Our target is a bacterial Dam-replacing domain protein, or possibly one domain of it: MDCGWILDIMNCVEKLENKEFSLEEIYTFENFLSKKHPENKHIKDKIRQQLQILRDKGYLEFINRGFYKIK

Our starting nanobody, numbered sequentially along the chain rather than by an antibody scheme: QVQLVESGGGLVQAGGSLRLSCAASGSTFGIARMGWYRQAPGKQRELVAVITKAGRANYADSVEGRSTISSDNAKNTVYLQLSSLKPEDTAVYYCNAKVIIAGADPEVYRYWGQGTQVTVSS

Modelled complex:
């Protein structure tokens, strides 16, 4: 788990401002995240991994396919 | 930069149905999702349903199974079909659009319609 990735994903989620968001919405930050993490060539995969970590830590929950809710 | 116009509200008997429409105009290219919220007197505004540009929908528990959100992306219009209406569904229903301007420094904007009254009588 990269230190800067989880914080960057949390900041992106907070920028969406809704208690719930879709995977498509968070994917719109792909170019932003690519600039902050230029060594990573698989940004969407990394986003999904970080969302799973946030779910496992209790920060968010999966409410249906491709939708997440902040706890 | 985005204007939202709701229609289809009104008075309906309990057990009845309504179809709400929301048309978006203006700078609509970046609309990432559209949806419906509602606010009853004395209550906070709450999510009813949302649909993404890809057609993925999410519903509040209170309307799950009694509502269907759909979109006509060519017209930038979303529809909310409500059925089995109950007096507790009485509220002003607001259309909402979230616009995301993608890029190295993304911008997120939200727009609201003026609202349409739905009144369900017993």

Every structure and every effect on binding described here was computed, and none was measured.

We began with R33P, in the binder's CDR1. This arginine formed salt bridges with the target's E20 and E25, and hydrogen bonds to its N18 and the backbone of E20. Predicted affinity decreased, so the starting design remained the reference, our best design so far. The candidate had no reliable pose, but proline offers neither charge nor hydrogen-bond donors, which probably left that acidic patch without a partner.

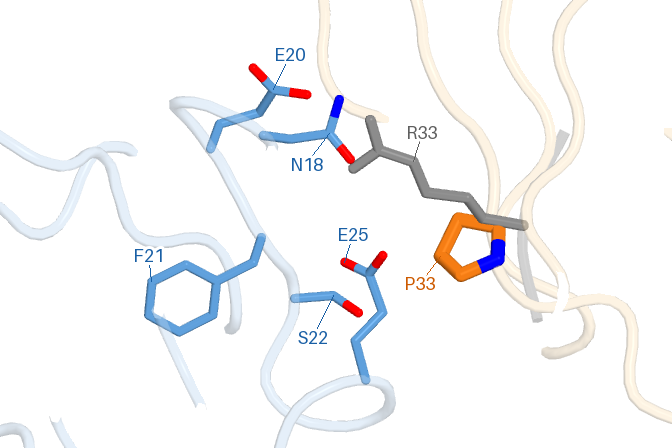
R33P laid onto the earlier design's pose, with the old side chain in gray, the new one in orange, and target residues N18, E20, F21, S22 and E25 in blue. Throughout, dashed lines are the polar contacts of just the one model drawn; the text counts only contacts that most of the models share.

Next came R56S, in CDR2. Here the arginine paired with the target's E24, hydrogen-bonded to the backbone of its R65, and lay against R65, G66 and F67. The replacement was computed to be favorable and became the reference. Serine only grazed R65 and F67, while the binder's R33 lost its bond to the E20 backbone and its V108 eased off the target's L16. Those losses don't explain a gain; perhaps removing a long, positive side chain beside the target's own arginine was worth more.

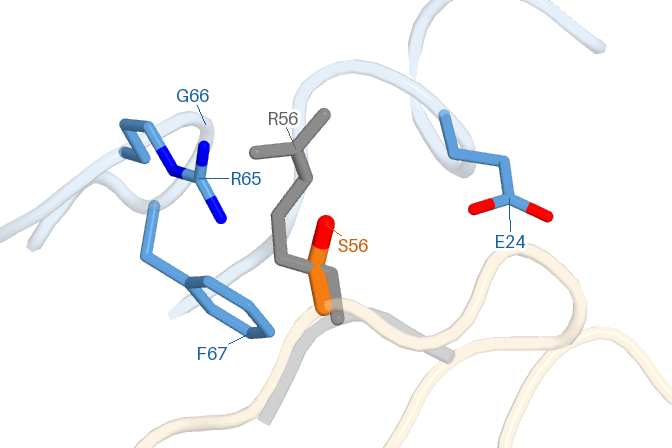
R56S beside the target's E24, R65, G66 and F67.

One position along, A57S changed an alanine that just brushed the target's N64 and F67. The predicted effect was neutral, and we kept the reference. Serine stayed in light contact with F67, and the binder's R33 regained its bond to the E20 backbone. The added hydroxyl apparently found no partner on the target.

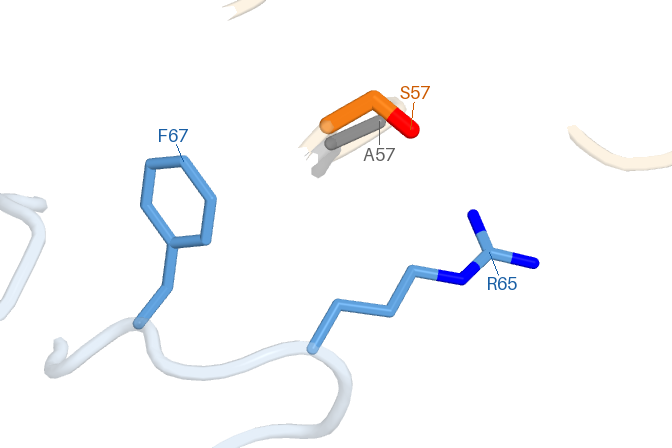
A57S with the target's R65 and F67.

In CDR3, G103P replaced a glycine that, in the reference, skimmed the target's T28, N31 and F32. This candidate scored about level with the reference and was not kept. Proline made no lasting contact, and the binder's neighboring A104 came away from the target's K35. This stretch of the loop seemed to contribute little.

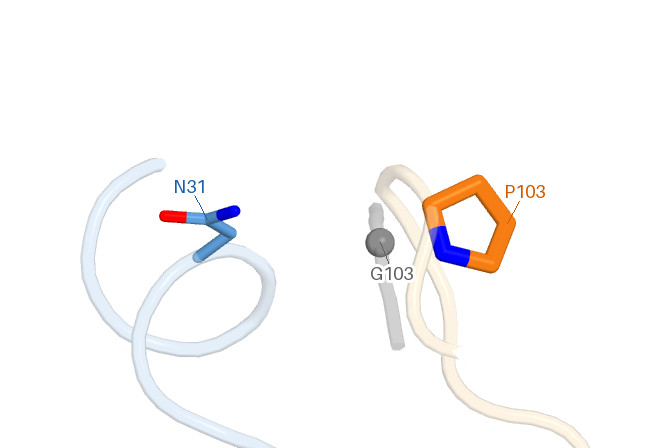
G103P near the target's N31.

We returned to CDR1 with R33K. The arginine was hydrogen-bonded to the target's N18, paired with E20 and E25, and resting against E25. The replacement was expected to hurt, and we left it behind. No dependable pose emerged. Lysine keeps the positive charge, so charge alone was evidently insufficient; arginine's broad, flat guanidinium group may be needed to reach several partners at once.

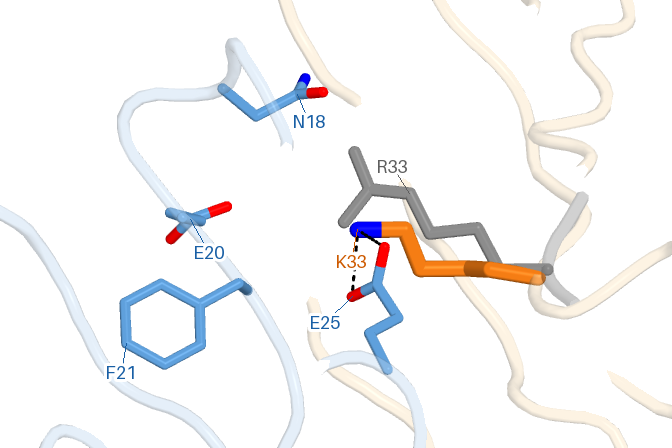
R33K among the target's N18, E20, F21 and E25.

P106V took us back to CDR3, where the proline lay against the target's helical residues F29 and F32 and hydrogen-bonded through its backbone to K15. Predicted affinity increased, making this the new reference. Valine preserved the backbone bond and the packing on F29, although the F32 contact went, as did that between the binder's A104 and the target's K35. Possibly valine kept a greasy surface against F29 while letting the loop settle more comfortably than proline's ring allowed.

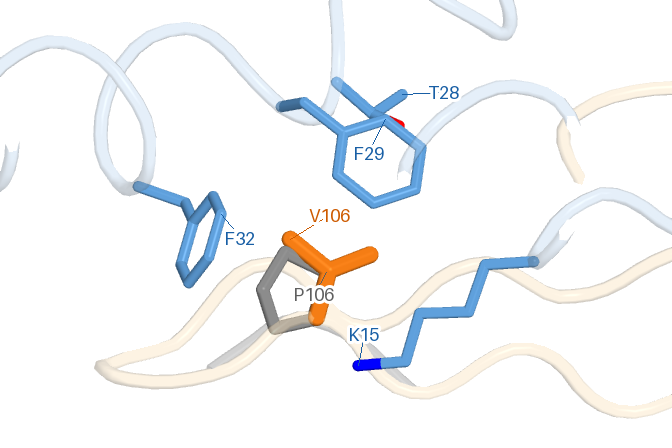
P106V with the target's K15, T28, F29 and F32.

Nearby in CDR3, V108L lengthened a valine that only lightly touched the target's K15 and L16. The candidate scored far below the reference and was dropped. Its pose could not be established with confidence. Such light contact hardly explains so large a penalty, but leucine may have been too bulky or the wrong shape for the space.

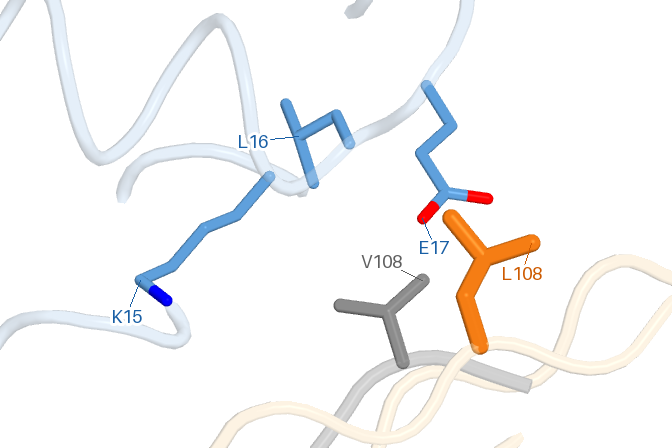
V108L beside the target's K15, L16 and E17.

With A57V, we revisited the CDR2 alanine that grazed the target's N64 and F67. Predicted affinity was essentially unchanged, and the reference stood. Valine also just brushed F67, while the binder's V108 gained packing against the target's K15. Since neither a hydroxyl nor extra hydrocarbon mattered, position 57 probably sat at the tolerant edge of the interface.

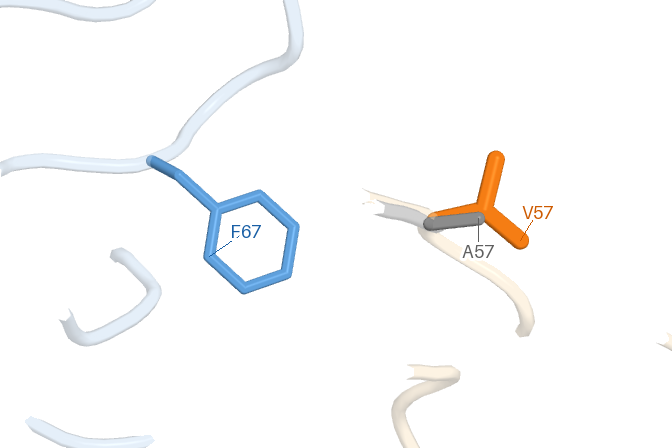
A57V next to the target's F67.

V108S put a small, polar residue in place of the valine that skimmed the target's K15 and L16. The predicted effect was strongly negative, so valine stayed. Again there was no trustworthy pose. With both a larger and a smaller side chain faring badly, I would infer that valine's compact, branched shape mattered, perhaps in supporting CDR3 itself.

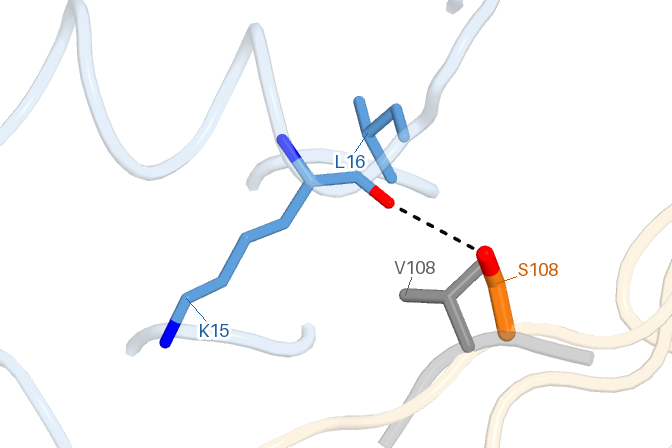
V108S beside the target's K15 and L16.

Then came I100T, also in CDR3. The isoleucine rested on E25 and T28, along one face of a target helix. This replacement was computed to be highly unfavorable and was set aside. The model could not place the candidate reliably. Threonine is branched like isoleucine, but shorter and polar, and probably covered that surface poorly.

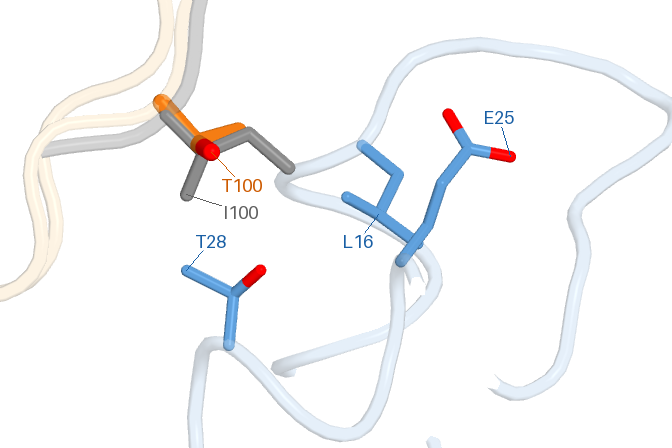
I100T with the target's L16, E25 and T28.

I100V trimmed one carbon from the same isoleucine lying on the target's E25 and T28. Predicted affinity decreased sharply, and the reference was retained. This pose, too, was uncertain. Because valine is nonpolar, threonine's hydroxyl was unlikely to be the whole story; both residues may simply have lacked the reach.

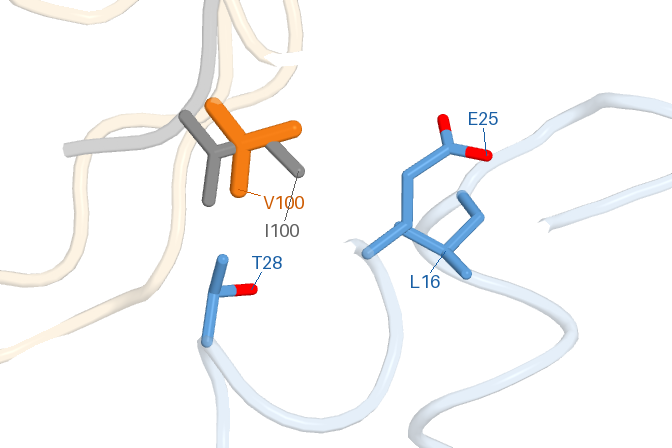
I100V with the target's L16, E25 and T28.

Toward the end of CDR3, R110Q replaced an arginine that lay against E17, in a target loop, and formed a salt bridge with it. The candidate scored far above the reference and took its place. Glutamine hydrogen-bonded to both E17 and N18, and the binder's framework residue Y37 gained a hydrogen bond to the target's E20. An exposed salt bridge is often worth little, and the shorter amide, able to donate and accept hydrogen bonds, probably fitted this loop more closely.

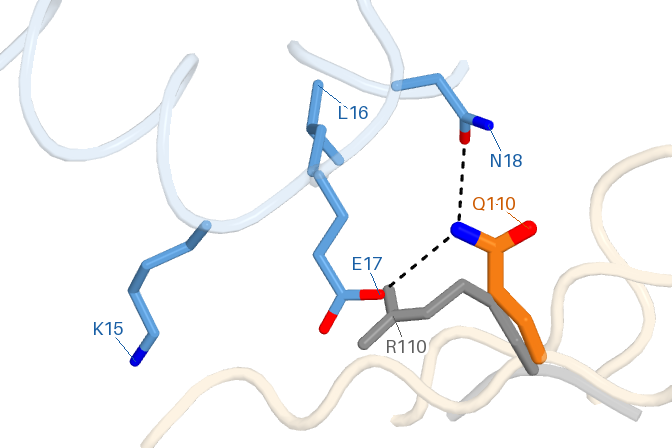
R110Q beside the target's K15, L16, E17 and N18.

K98H addressed the other end of CDR3. The lysine formed a salt bridge with the target's E25 and hydrogen bonds to N18 and the backbone of L16. The replacement was expected to hurt badly and was not adopted. No convincing pose was found. Histidine is shorter and mostly uncharged at neutral pH, so it presumably could not tie those partners together.

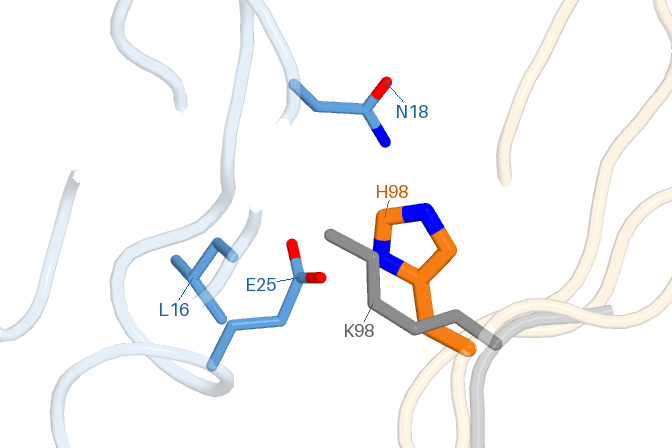
K98H among the target's L16, N18 and E25.

I100M offered a longer, unbranched side chain in place of the isoleucine on the target's E25 and T28. Its predicted effect was strongly negative, and isoleucine stayed. Once more the placement was unreliable. Methionine has both reach and hydrophobicity, so together with threonine and valine it suggested that this site needed isoleucine's particular combination of length and branching.

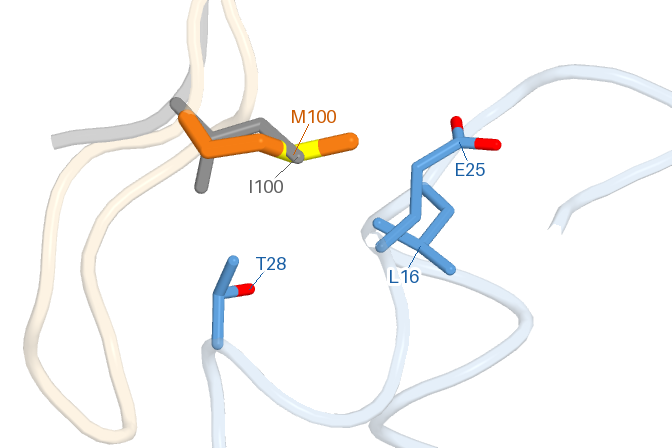
I100M laid onto the earlier design's pose, with the target's L16, E25 and T28.

A102P changed a CDR3 alanine that sat against the target's T28. Predicted affinity decreased steeply, leaving the reference as it was. Proline barely reached T28, and the binder's Q110 lost its hydrogen bond to the target's E17. A change that far along the chain suggested that proline's constrained backbone had disturbed the wider loop.

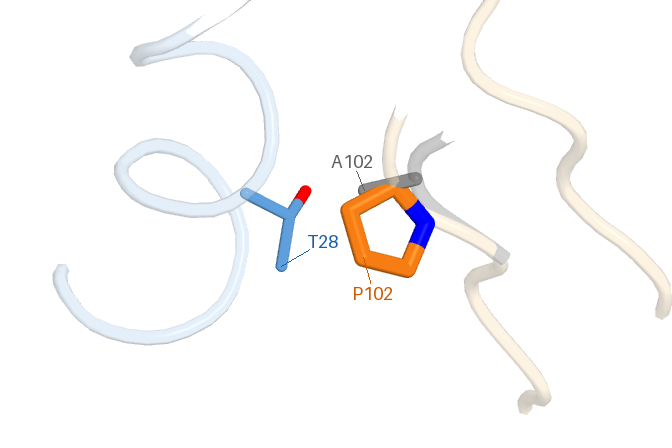
A102P next to the target's T28.

R33T placed a short, neutral residue where the CDR1 arginine engaged the target's N18, E20 and E25. It scored far below the reference and was discarded. Threonine retained only packing on E25, and the pose shifted. The binder's A32 now met the target's T28, and its L47 hydrogen-bonded through the backbone to E20 and lay on F21. Meanwhile the binder's Y37 and T52 lost their hydrogen bonds to the target's E20 and E24, respectively, and its V50 left the target's F67. Taken with proline and lysine, this suggested that arginine anchored the whole arrangement.

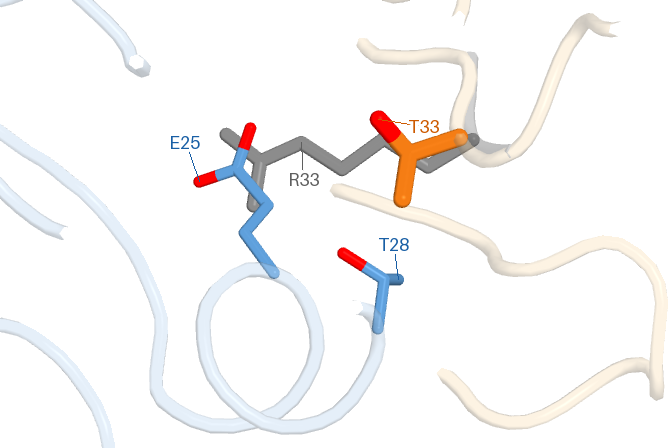
R33T with the old binder laid onto the new pose, showing the target's E25 and T28.

V106G removed the CDR3 side chain that lay on the target's F29, at a residue whose backbone bonded to K15. This was computed to be very unfavorable, and we kept valine. Glycine only skimmed K15 and F29, while the binder's T52 and A102 lost their packing on the target's F67 and T28, respectively. Proline and valine both supplied nonpolar bulk here; glycine had none and probably loosened the loop as well.

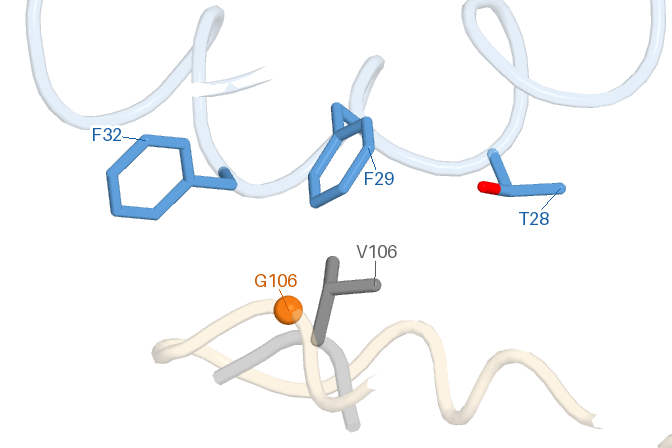
V106G with the target's T28, F29 and F32.

The best design overall therefore carried R56S, P106V and R110Q. It scored far above the starting nanobody, and its interface was modelled with confidence.

Here is its sequence: QVQLVESGGGLVQAGGSLRLSCAASGSTFGIARMGWYRQAPGKQRELVAVITKAGSANYADSVEGRSTISSDNAKNTVYLQLSSLKPEDTAVYYCNAKVIIAGADVEVYQYWGQGTQVTVSS

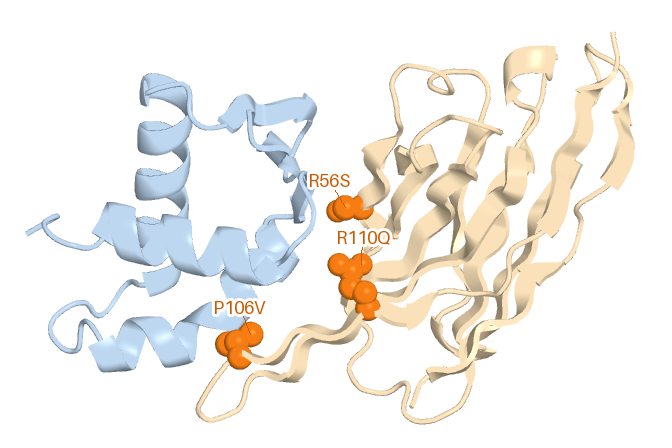
The whole final complex, with the target in pale blue, the binder in pale orange, and the side chains that differ from the start as orange spheres.

So what does this target want from a binder? The predictions favor arginine at binder position 33 and lysine at 98, serving the polar, acidic patch around the target's N18, E20 and E25. Positive charge was not preferred everywhere: glutamine suited position 110, facing the target's E17 and N18, and a small serine suited position 56, beside its F67.

Against the target's helices, the predictions favor closely sized nonpolar residues: isoleucine at 100 on E25 and T28, alanine at 102 on T28, valine at 106 on F29, and valine at 108 on L16. The binder's Y37, L47, V50, T52, A54 and N58 completed the modelled interface around the target's N18, E20, E24, N64 and F67, though none was varied. Positions 57 and 103 tolerated the replacements tried without gaining from them. What the predictions argue against is replacing the binder's R33 or K98, changing the size or shape of I100 or V108, putting proline at 102, or stripping away the side chain at 106.